The target is a bacterial thiamine-phosphate synthase ThiN domain-containing protein.

Target sequence: MVPDSYYVLGQLVEAVDMLSKHPEAYLLLPEIRSNLVMAKSDAKSIQDVAGIPGRLTEVFKKITAPAYPAWGASRYTASILLKIMEYDPSRRSVMEIKYSKELVELIRKDGIEIKHLDDSGKGLDDILKQCMNKPPVPTAFFTEGGFAREGAVIITGQNAVEVAGLVLRIADLT

Starting minibinder: QRSDEEEEREREELEIIIQELLELLQALEKLREKAERSGNDEGARAIEQIEVILVIIMVKLKRREGEQ

All structures here are models, and their effects on binding are computed rather than measured.

## Variant 1

With I53M and V55E, the binder ranks lower than the starting sequence, which remains the working design. I53 originally rests on target Y68, and V55 on target Y6 and L9. The variant cannot be placed reliably, perhaps because glutamate brings a charge into a hydrophobic contact.

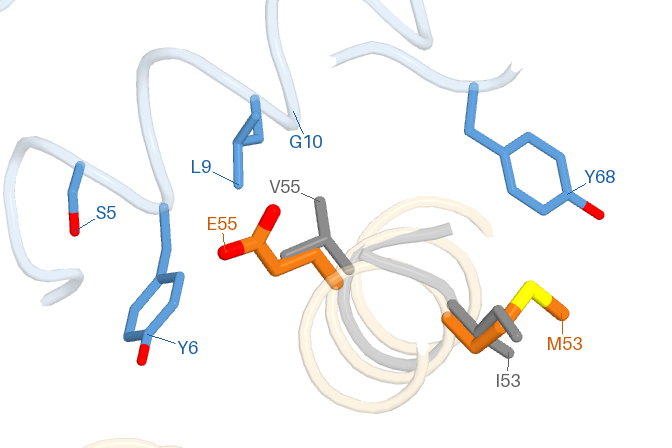
V55E and I53M, overlaid on the earlier pose near target Y6, L9 and Y68, with old side chains gray, new ones orange and target residues blue. The close-ups each come from a single predicted structure, whose polar contacts are dashed; only those that persist from model to model count as bonds in the text.

## Variant 2

The pair L25I and V59S underperforms in silico. L25 packs against target Y6 and makes a backbone hydrogen bond to it, while V59 covers target V13. The new pose is uncertain, but serine offers less nonpolar surface, and isoleucine's branching may fit differently.

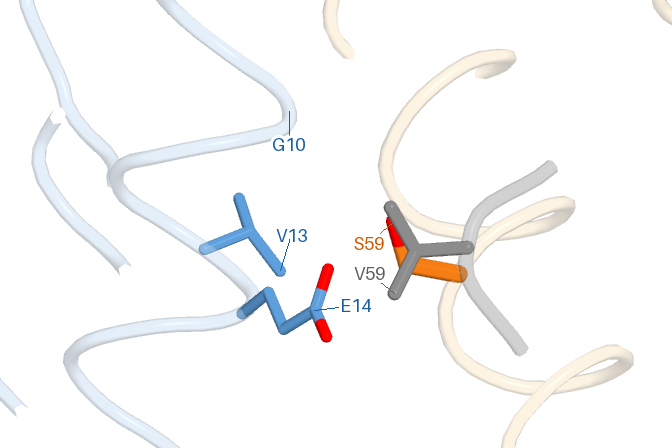
V59S beside target G10, V13 and E14.

## Variant 3

Combining L22Y, L25F, E29S and V52I is predicted to weaken binding. In the working design, L22 meets target V2, L25 and marginally E29 meet target Y6, and V52 meets target Y68. Two new rings could crowd the first helix, though without a dependable pose no one change can be blamed.

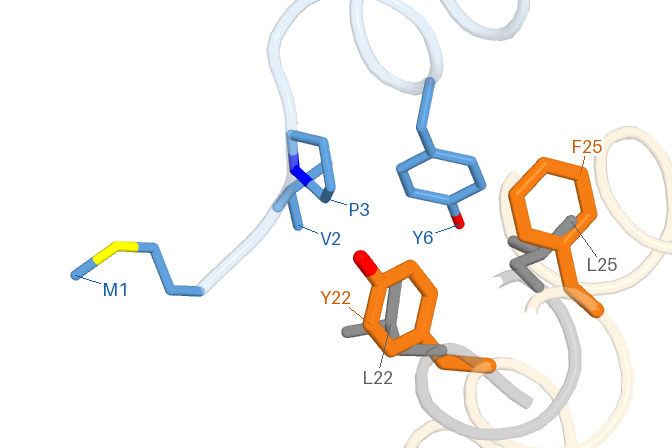
L22Y and L25F near target M1, V2, P3 and Y6.

## Variant 4

I56L with V59Y ranks lower. Both original side chains lie against target V13, and I56 also reaches target Y68. No trustworthy arrangement emerges for the variant; tyrosine may be too large for the space that valine fills.

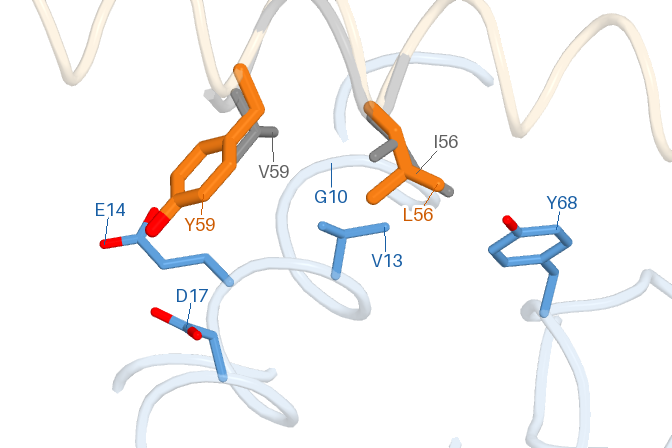
V59Y and I56L with target G10, V13, E14, D17 and Y68.

## Variant 5

The variant carrying L25F and E29R is predicted to bind more weakly. Both positions face target Y6, L25 closely and E29 only at its edge. The new contacts are unresolved. Phenylalanine at 25 has now appeared in two lower-ranked variants, which suggests, without proving, that leucine fits better.

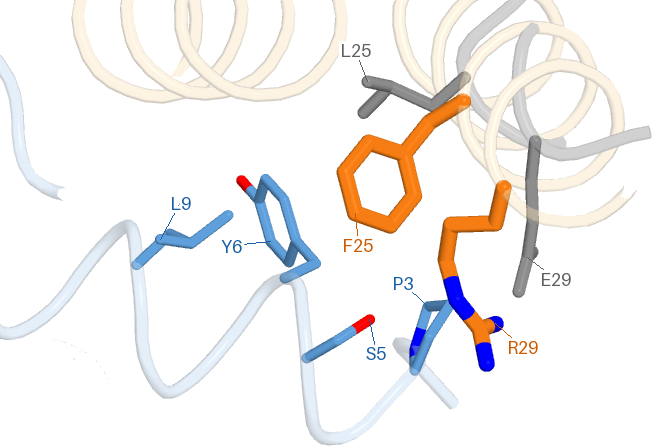
L25F and E29R around target P3, S5, Y6 and L9.

## Variant 6

Together, E48L and E51K underperform in silico. E48 only grazes target W71, whereas E51 lies against target Y6. Both negative charges disappear and one becomes positive, which may disturb this edge of the interface, but the modelled pose is too doubtful to tell.

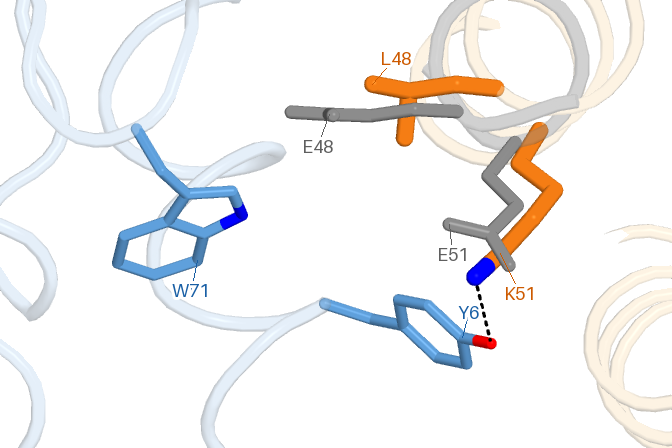
E51K and E48L near target Y6 and W71.

## Variant 7

V52L plus V59W ranks below the working design. The valines contact target Y68 and V13, respectively, and their larger replacements yield no convincing complex. As with tyrosine, a bulky ring at 59 may hold the binder's helix away from the target.

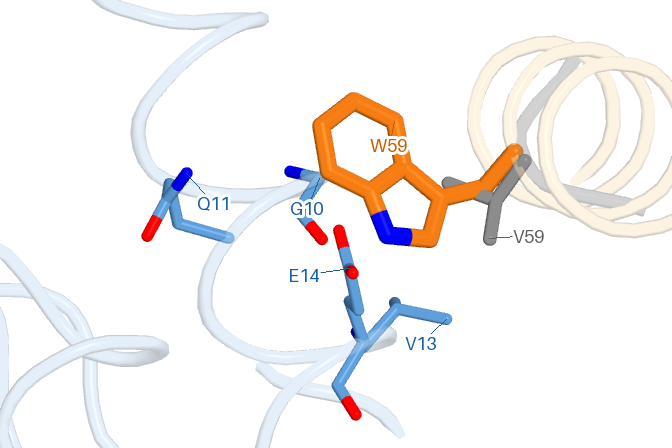
V59W beside target G10, Q11, V13 and E14.

## Variant 8

Weaker binding is predicted for E33K, E42K, I57E and K62M together. None of the original residues touches the target consistently, and the variant's placement is uncertain, so contacts do not explain the result. An effect on the binder's own fold or charge is possible.

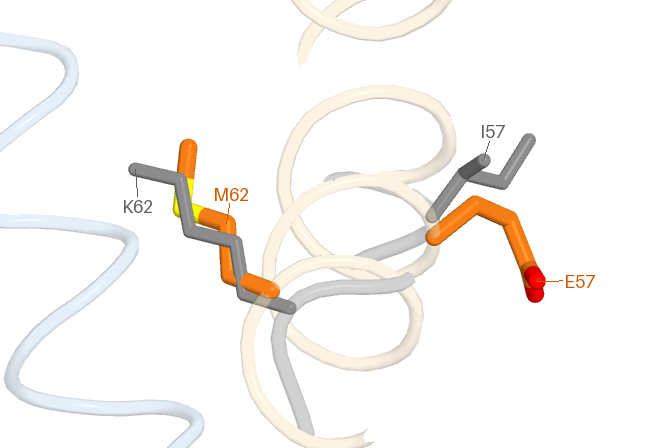
K62M and I57E, with no target residue close enough to draw.

## Variant 9

The set L22M, E51D, V55H and R63S ranks lower. L22 originally contacts target V2, E51 target Y6, and V55 target Y6 and L9. R63 forms salt bridges with target E14 and D17, which serine cannot do. That loss and a more polar residue at 55 could both contribute, although no reliable pose confirms it.

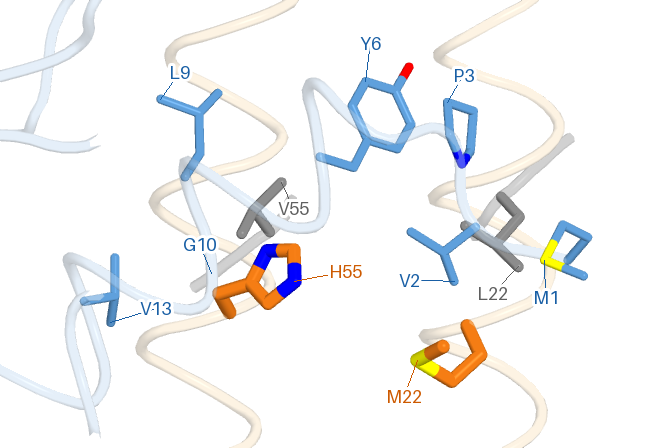
V55H and L22M near target V2, Y6 and L9.

## Variant 10

E51D and R63K underperform in silico, leaving the starting sequence as the working design. Both preserve charge, yet the binder no longer docks convincingly. Aspartate may be too short to reach target Y6, and lysine may span target E14 and D17 less well than arginine's broad guanidinium group.

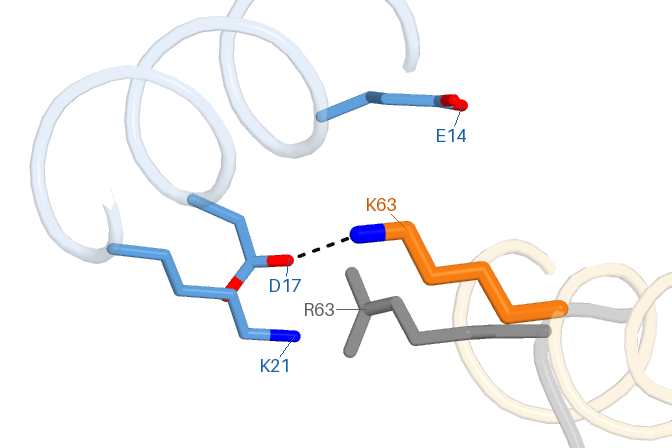
R63K with target E14, D17 and K21.

## Variant 11

With V52I and M58Y, the binder is predicted to bind more tightly and becomes the working design. Where V52 meets only target Y68, isoleucine also reaches target L9 and P69. M58 has no lasting contact, but tyrosine settles against target V2. On the first helix, Q26 now touches target P3, and E29 gains packing and a backbone hydrogen bond with target Y6.

Broader nonpolar contact probably helps, though the two changes cannot be separated. V52I also occurs in variant 3, so its benefit, if any, depends on the changes around it.

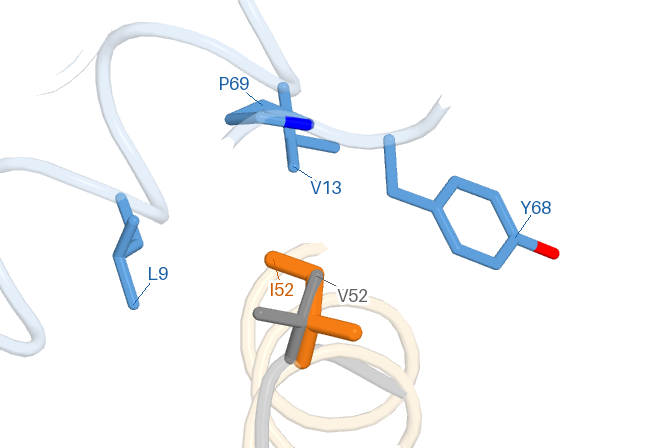
V52I among target L9, V13, Y68 and P69.

## Variant 12

E51Y with I52F ranks far lower. In the working design, E51 both packs against and hydrogen-bonds to target Y6, while I52 nestles among target L9, Y68 and P69. Two aromatic rings may overfill these sites, and the variant finds no credible pose.

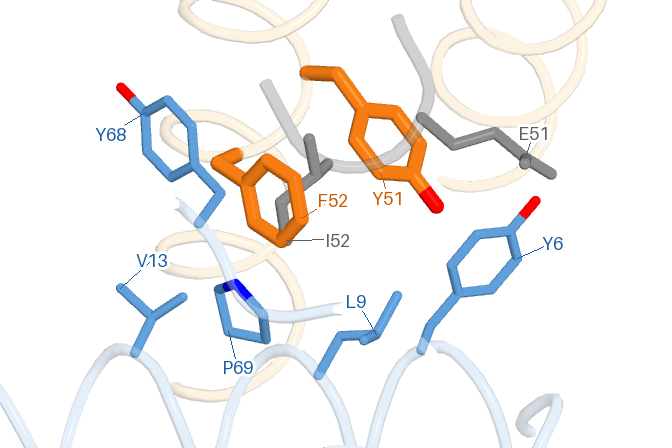
I52F and E51Y near target Y6, L9, Y68 and P69.

## Variant 13

Much weaker binding is predicted for L22K, Q26L, Y58H and V59A. L22 and Y58 share target V2, Q26 touches target P3, and V59 covers target G10 and V13. The new contacts cannot be established, but lysine, histidine and alanine plausibly remove nonpolar cover from these surfaces.

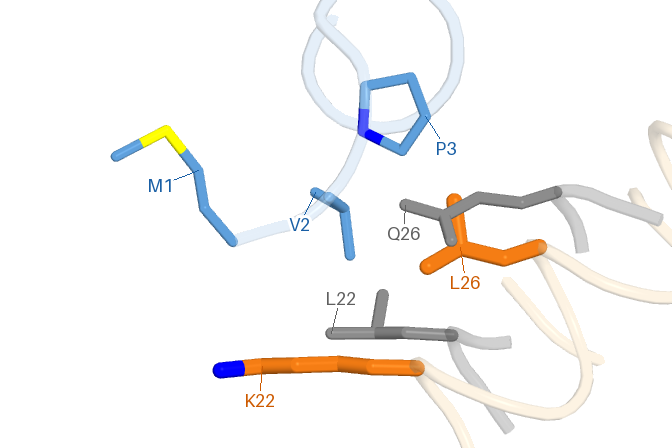
Q26L and L22K beside target M1, V2 and P3.

## Variant 14

E29L and G43R outperform the working design in silico, and both are carried forward. L29 keeps glutamate's packing and backbone hydrogen bond with target Y6 and adds contact with target P3. Leucine likely suits these two rings better than a carboxylate does. Position 43 has no steady target contact before or after, though replacing glycine could stabilize the helix.

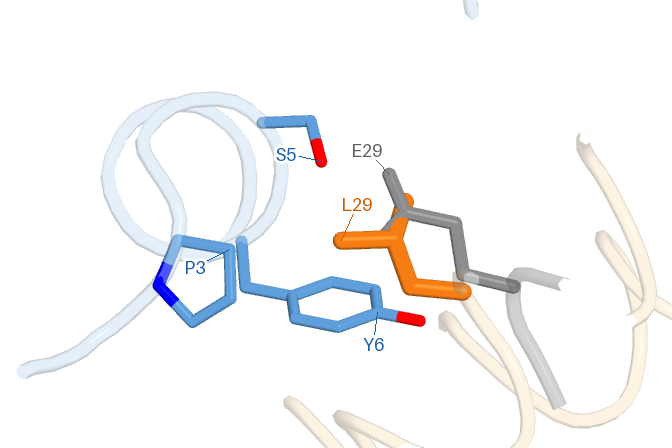
E29L next to target P3, S5 and Y6.

## Variant 15

The combination L28E, E48R, E51I and Y58F ranks far lower. L28 and E48 merely brush target Y6 and W71, respectively, and Y58 rests on target V2. Isoleucine cannot reproduce the hydrogen bond from E51's side chain to target Y6. That is one possible cause, but the variant's pose is unreliable.

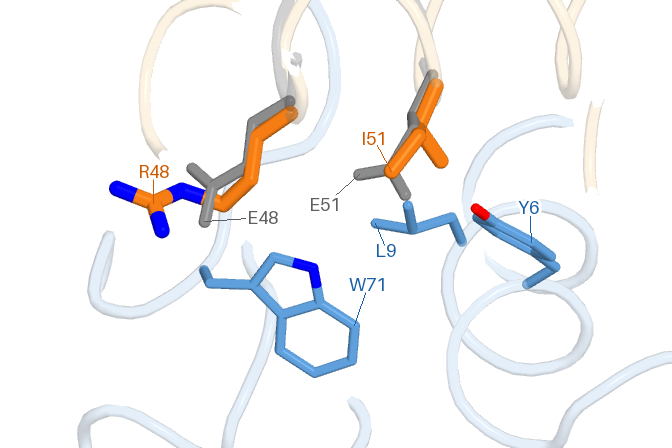
E51I and E48R overlaid on the earlier pose, near target Y6, L9 and W71.

## Variant 16

Tighter binding is predicted for I17Q, E20K, Q26L and K30T, and all four enter the working design. Leucine at 26 keeps the contact with target P3 but gives up glutamine's hydrogen bond to the backbone of target M1. L22 also loses its packing against target V2. Positions 17, 20 and 30 make no sustained target contact in either design.

The contacts alone do not explain the gain, although leucine may suit proline's nonpolar ring. Q26L also appears in variant 13, hinting that the other changes drive the drop there.

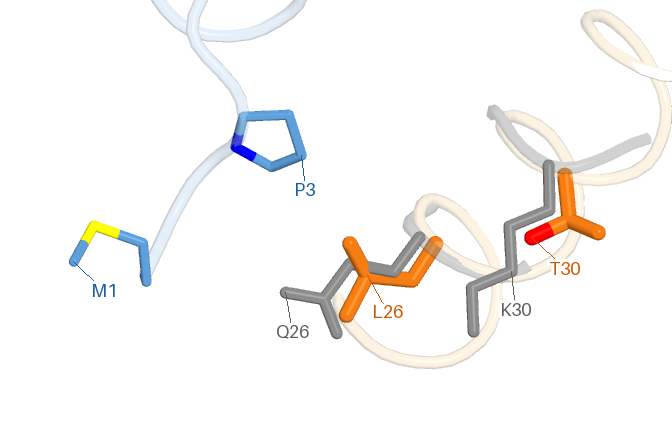
Q26L and K30T with target M1 and P3.

## Variant 17

E8D with L22V ranks about the same, and the working design is kept. Position 8 stays out of steady contact. L22 now only skims target M1 and V2, while valine packs against V2, so restoring this contact appears to add little.

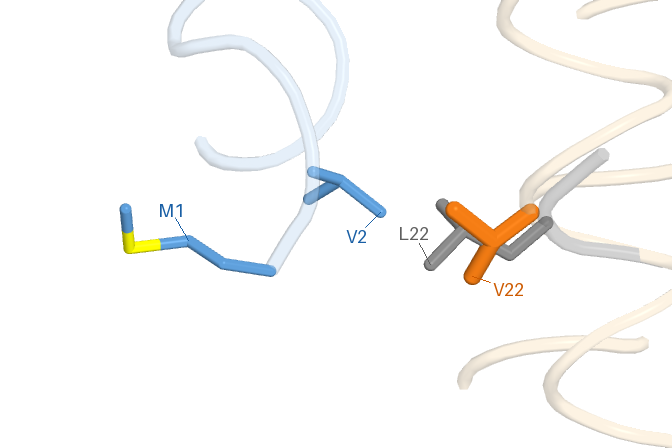
L22V beside target M1 and V2.

## What the predictions favor

The best design is variant 16, which ranks far higher than the start and has a confidently modelled interface. It carries I17Q, E20K, Q26L, E29L, K30T, G43R, V52I and M58Y.

Final sequence: QRSDEEEEREREELEIQIQKLLELLLALLTLREKAERSGNDERARAIEQIEIILVIIYVKLKRREGEQ

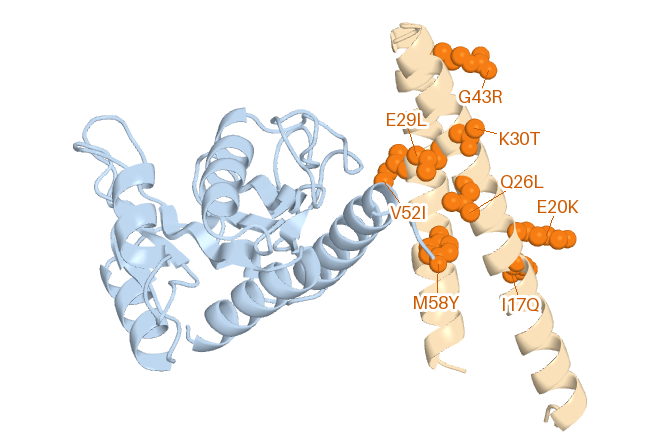
The final complex, with the target pale blue, the binder pale orange and side chains that differ from the start as orange spheres.

The predictions favor a largely hydrophobic face spread over two helices. On the first, leucines at 25, 26 and 29 cover target P3 and Y6, with backbone hydrogen bonds from 25 and 29 to Y6. On the second, compact branched side chains fit the target: I52 against L9, Y68 and P69, V55 against Y6 and L9, I56 against V13 and Y68, and V59 against G10 and V13. The binder's Y58 extends this face to target V2.

Two polar residues appear worth keeping, since every variant replacing either ranks lower. E51 hydrogen-bonds to target Y6, and R63 pairs with target E14 and D17 despite the like charge of target K21 nearby.

The predictions disfavor aromatic rings at 25, 52 and 59, polar or charged residues at 55, and shrinking V59. Because every variant combines changes, these preferences are inferences rather than isolated effects.